Side-chain replacements in a minibinder against a DUF2528 family protein

The target was a DUF2528 family protein, represented by this sequence: MTIKRYKIERDWGEGQVQLEIDHSILTPELAAEINEFWTGADERLDAADDNPVLAVIKIAGAEFMGWVLDANSSYSTESMQREFDQLEGWPSPHGIRLVGWDDRPDLDSSLMQVEEIEVPHG

The starting minibinder had this sequence: SLAWLDRARDYAESSGRPELLAQVKSVRRILRGEPGYNPEAALRILEKRLRQLARETSDPEERRVYREVADRLLRILQ

Co-folded model of the target and the binder:
């Protein structure tokens, strides 16, 4: 079975996204190329146990999570997929599909905490 | 020596081709040495994406521009 569904979430963090990956498209070879698009490829690969497909799934999850966390926008799976497909660094096709997400952080002002901090002197 | 890229940008702007314009801008940033890219690897990905976008468009003029930029990247990568 070449299409698998993944839940991507931050360690100890809020929120998650759900992706379907077509592994016949997002092969280890393609994933390695995508991971190399940006600096830091070796660090991302190390964090993914030398698995380039996992590294790329984490990158994609982080991208979608960024939109889920954006308090000023009303996104759908379709609109986020369109934005994702247009990001630089992602080939067409790439085999990554957003299915859904859970647990958007609550940004109600009553939940904010305020702390005075020292101003750095120049 | 980037006149070919400037022509592609001009075409994309005047013809209302935002996907092409985005690719042209990415190529320019990488060729100018902006930080954050692995330039040889990034240009390889962009070359492949440009060719795929050329296959997907139904507009023959847009297809030709995609292919021209991709061909230039291929020469740079050699």

All structures and binding changes were computed rather than measured, with each outcome reflecting how a prediction rated that variant's interface.

The first candidate carried the binder replacements Tyr37→Leu and Asn38→Tyr, and predicted affinity decreased. In the parent sequence, loop residue Tyr37 lay against target Phe37 and hydrogen-bonded to target Glu88, while Asn38 bonded to the target backbone from Glu36 to Trp38. The candidate could not be placed reliably, perhaps because leucine lacks a hydroxyl and tyrosine cannot mimic a compact amide.

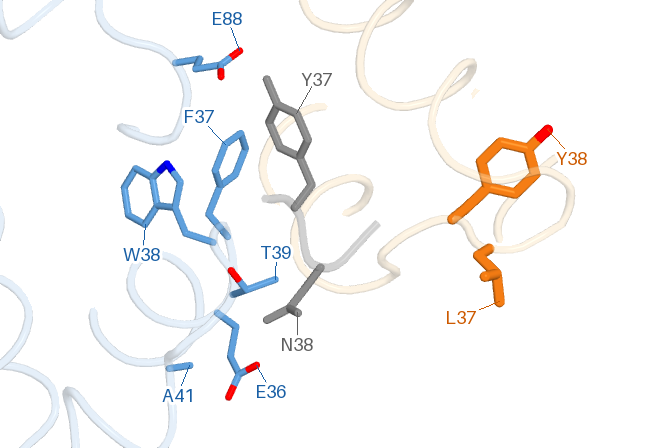
Tyr37→Leu and Asn38→Tyr are overlaid on the parent pose near target Glu36, Phe37 and Glu88, with old side chains gray, new ones orange and target residues blue. Here and below, any dashes link polar atoms that lie close in one sampled model; some don't hold up in repeat predictions, and the text doesn't count them.

Ala41→Pro, in the binder's third helix, decreased predicted affinity. Alanine had rested against target Glu36, and the variant had no dependable pose. Proline lacks a backbone hydrogen-bond donor and may have distorted this part of the helix.

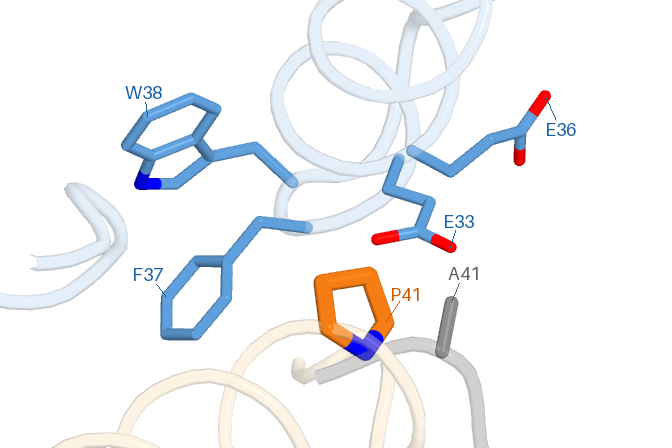
Ala41→Pro is superimposed on the parent pose beside target Glu36 and Phe37.

With Ser26→Asp, Arg29→Leu and Glu56→Tyr, predicted affinity fell. From the second helix, Ser26 had hydrogen-bonded to target Glu88 and Arg29 had formed a salt bridge with it, while Glu56, in the third, only grazed target Ser92. The new arrangement was uncertain, but adding a negative charge and removing a positive one beside a glutamate was plausibly unfavorable.

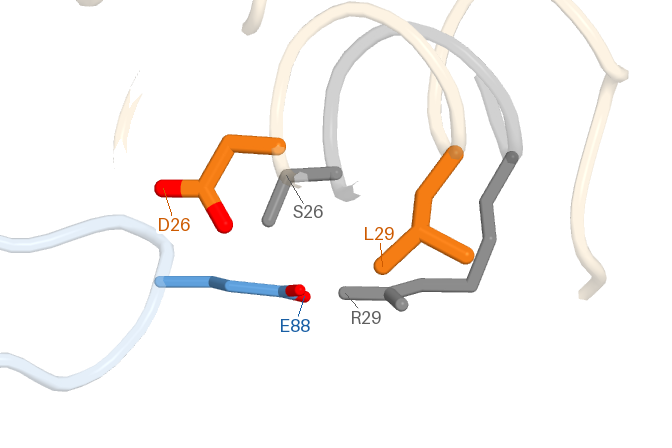
Ser26→Asp and Arg29→Leu appear with target Glu88.

Pairing Asn38→Ser with Ala41→Ile lowered predicted affinity. Both original residues had touched target Glu36, and no clear binding mode emerged without them. Serine may have been too short to preserve the amide's hydrogen bonds, or isoleucine too bulky for the alanine's place.

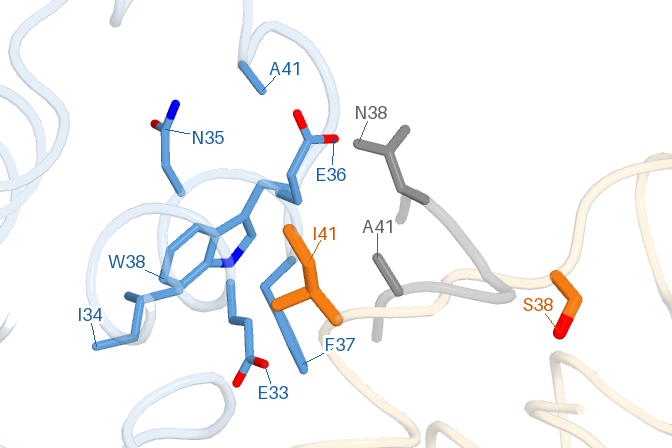
Asn38→Ser and Ala41→Ile are laid over the parent pose along target Glu33 to Trp38.

Ala41→Arg brought a decrease in predicted affinity. An arginine might have paired with target Glu36, which the alanine had touched, but the complex was not modelled convincingly. Together with the proline and isoleucine candidates, this suggested a preference for a small, helix-compatible residue.

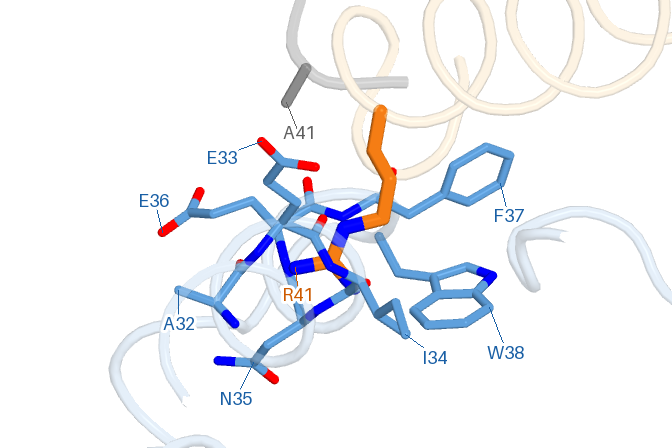
Ala41→Arg is overlaid on the parent pose near target Glu33, Glu36 and Phe37.

After Ala42→Gly, predicted affinity decreased. The alanine methyl had packed against the ring of target Phe37. Glycine removed that group and may also have loosened the third helix, although the variant's placement was too uncertain to tell.

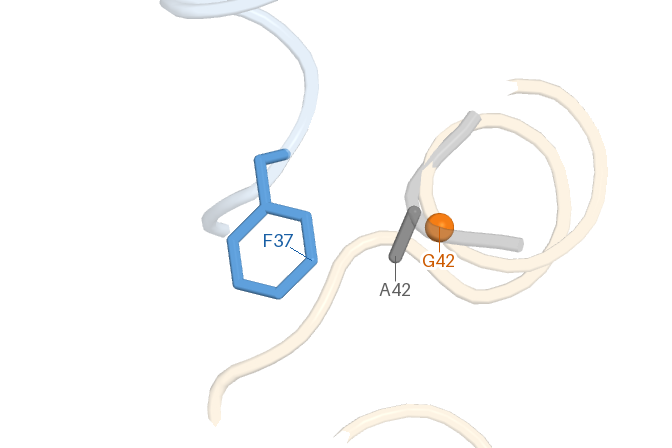
Ala42→Gly is shown beside target Phe37.

The combination of Glu19→Ala, Ala42→Leu and Gln52→Asn reduced predicted affinity. Glu19 had only brushed target Gln86, whereas Ala42 and Gln52 had rested on target Phe37 and Ser92, respectively. Leucine may have crowded the ring, but no trustworthy pose was available and the individual effects could not be separated.

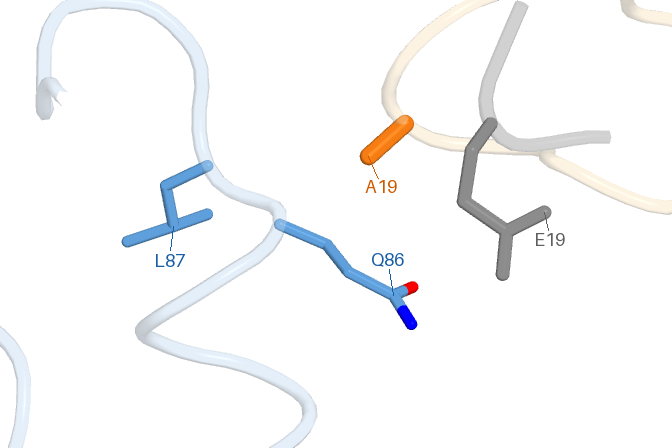
Glu19→Ala is superimposed on the parent pose near target Gln86 and Leu87.

Ile45→Trp, Lys48→Ser and Arg49→Lys together decreased predicted affinity. Along the third helix, Ile45 had contacted target Glu33, Phe37 and Gly89, Lys48 had formed a salt bridge with target Glu33, and Arg49 had hydrogen-bonded to the backbone of target Asp85 and Trp90. The new contacts were unresolved. Tryptophan's bulk, the lost charge or lysine's more limited hydrogen bonding could each have contributed.

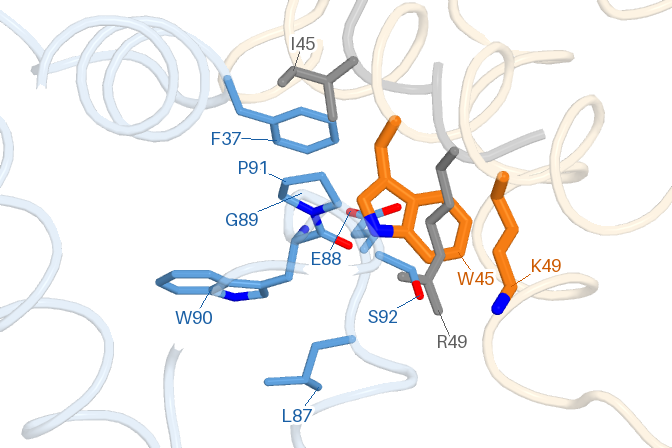
Ile45→Trp and Arg49→Lys are laid over the parent pose beside target Phe37 and Leu87 to Ser92.

With Trp4→Phe, Ile45→Phe and Leu46→Tyr, predicted affinity increased, and this candidate became the parent sequence. Phe45 kept the contacts with target Phe37 and Gly89, left Glu33, and reached Glu88 and Trp90. Tyr46 lay against target Phe37, as leucine had, and added packing and a hydrogen bond to target Glu88. Neither residue at binder position 4 touched the target consistently.

Elsewhere, binder Arg49 exchanged its backbone partner Asp85 for target Leu87, while target Glu88 lost its packing with Ser26 and its salt bridge with Arg29. Broader aromatic contact with the target loop probably outweighed those losses, though no single replacement could be credited.

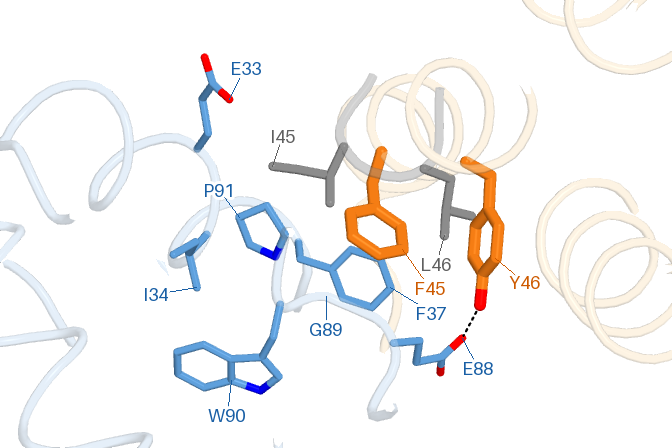
Ile45→Phe and Leu46→Tyr appear with target Phe37, Glu88, Gly89 and Trp90.

Ala42→Ile, made in this new parent, decreased predicted affinity sharply. Alanine had fitted against target Phe37, and the variant gave no reliable complex. A branched side chain may have been too large for that space.

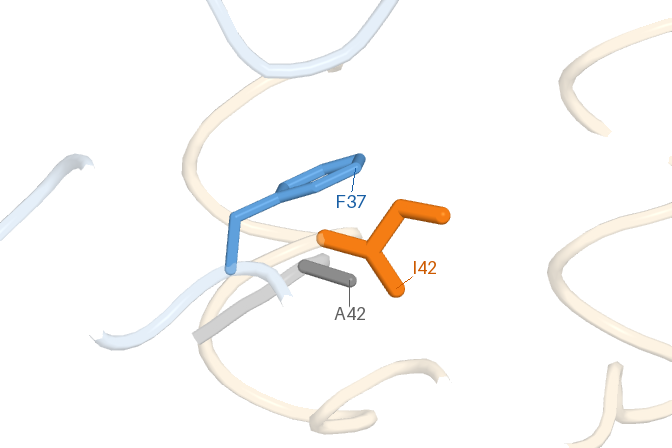
Ala42→Ile is drawn next to target Phe37.

Asn38→His with Arg49→Ile produced a large decrease in predicted affinity. Asn38 had hydrogen-bonded to target Glu36 and Phe37, and Arg49 to the backbone of target Leu87 and Trp90. The variant's pose was uncertain, but an isoleucine side chain cannot donate hydrogen bonds, and histidine probably matched the amide's geometry poorly.

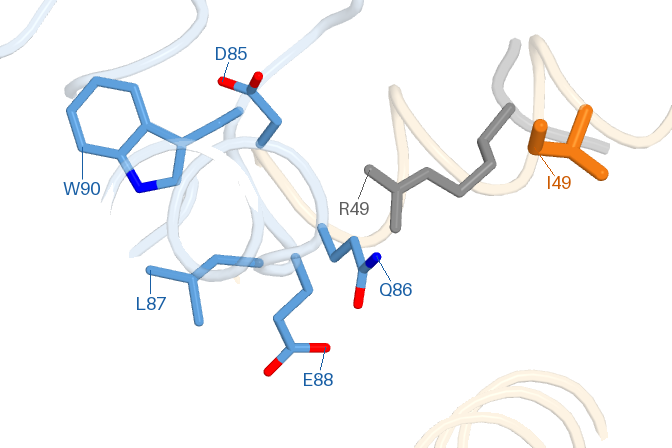
Arg49→Ile is overlaid on the parent pose near target Asp85, Leu87 and Trp90.

Gln52→Arg raised predicted affinity and was carried forward. In this parent the glutamine had no persistent target contact, whereas arginine lay against target Ser92. Its longer reach may have compensated for the accompanying loss of the hydrogen bond between binder Arg49 and target Trp90.

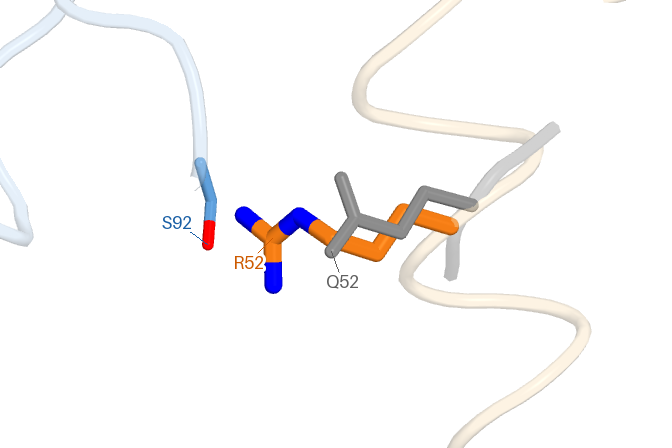
Gln52→Arg is shown with target Ser92.

When Ala42→Ile was repeated in the parent containing Arg52, predicted affinity fell steeply. Isoleucine still touched target Phe37, but packing was lost between binder Tyr46 and that ring, binder Ala41 and target Glu36, and binder Tyr37 and target Glu88. Arg29 regained its salt bridge to target Glu88 and Tyr37 met target Trp38, apparently without making up the difference. The larger residue seemed to keep its own contact at its neighbors' expense.

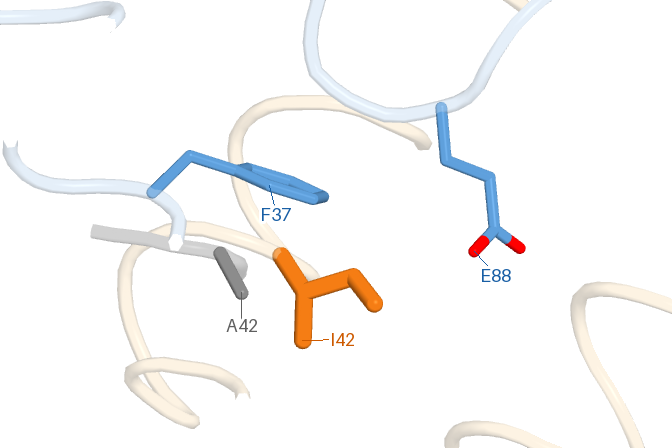
Ala42→Ile appears beside target Phe37 and Glu88.

Lys25→Glu with Lys48→Arg produced a large increase in predicted affinity, and both entered the parent sequence. Position 25, in the second helix, had no stable target contact before or after, and Arg48 formed a salt bridge with target Glu33 just as lysine had. Arginine can engage a carboxylate through paired hydrogen bonds, but the contacts did not explain the gain or show which replacement caused it.

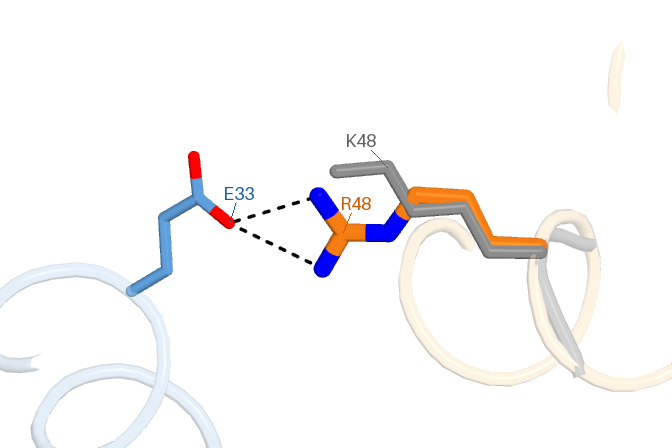
Lys48→Arg is drawn with target Glu33.

Tyr37→Arg, Phe45→Val and Arg52→Gln greatly decreased predicted affinity. Arg37 formed a salt bridge with target Glu88 and touched target Phe37 and Trp38. However, Val45 reached only target Glu33 and Phe37, giving up the loop from Glu88 to Trp90, and Gln52 lost hold of target Ser92. The binder shifted, gaining hydrogen bonds from Ser26 to target Glu88 and Gly36 to target Thr39, while losing those from Asn38 to the target Glu36 side chain and Arg49 to target Leu87. The new polar contacts apparently could not make up for the reduced grip on the loop.

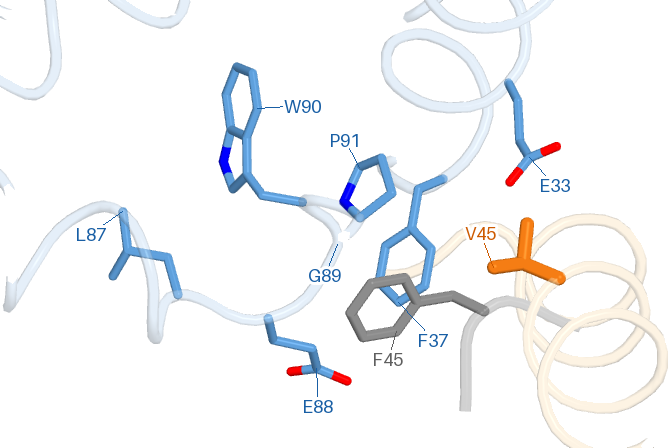
Phe45→Val is shown among target Glu33, Phe37 and Leu87 to Pro91.

After Ala42→Pro, Arg48→Leu and Arg49→His, predicted affinity dropped markedly. The original residues had engaged target Phe37, Glu33 and the Leu87 backbone, respectively, and no credible pose remained. Proline may have disturbed the helix, leucine could not form the salt bridge, and histidine was perhaps too short to reach the loop.

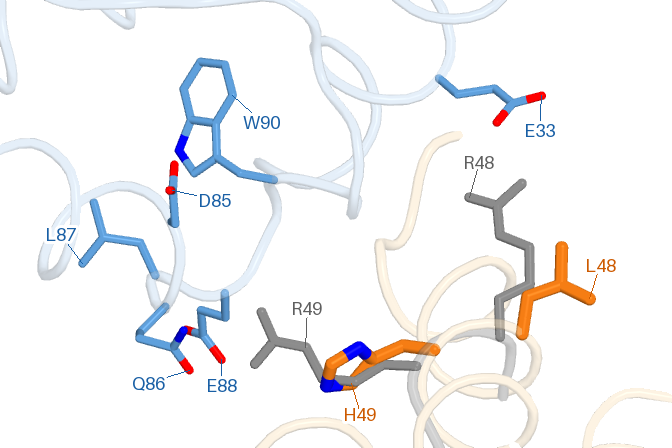
Arg48→Leu and Arg49→His are superimposed on the parent pose near target Glu33, Leu87 and Trp90.

The best design overall carried Trp4→Phe, Lys25→Glu, Ile45→Phe, Leu46→Tyr, Lys48→Arg and Gln52→Arg. Its predicted affinity was far above that of the starting design, and its interface was modelled with confidence.

Its sequence was: SLAFLDRARDYAESSGRPELLAQVESVRRILRGEPGYNPEAALRFYERRLRRLARETSDPEERRVYREVADRLLRILQ

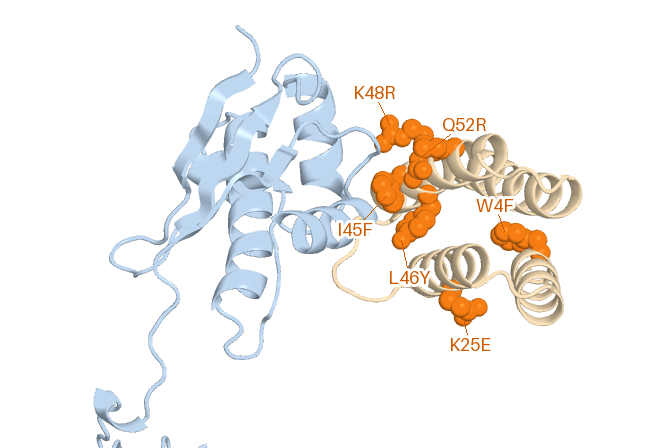
The whole complex is shown with the target pale blue, the binder pale orange and the side chains that differ from the start as orange spheres.

The predictions favored a binder that surrounded target Phe37 and covered the target loop from Leu87 to Ser92. Aromatic binder residues carried much of this interface: Tyr37, Phe45 and Tyr46 all met target Phe37, and both tyrosines hydrogen-bonded to target Glu88. In the binder's loop, Gly36 and the compact amide Asn38 hydrogen-bonded to the target backbone. Along the third helix, the preferred design had small alanines at positions 41 and 42 and long, positively charged arginines at 48, 49 and 52, reaching target Glu33, the Leu87 backbone and Ser92.

The predictions disfavored proline or arginine at binder position 41, and either glycine or added bulk at 42. Less certainly, because the replacements came in groups, they also argued against replacing Tyr37, Asn38 or Arg49, using valine or tryptophan at 45, removing the positive charge at 48, and placing an acidic side chain beside target Glu88.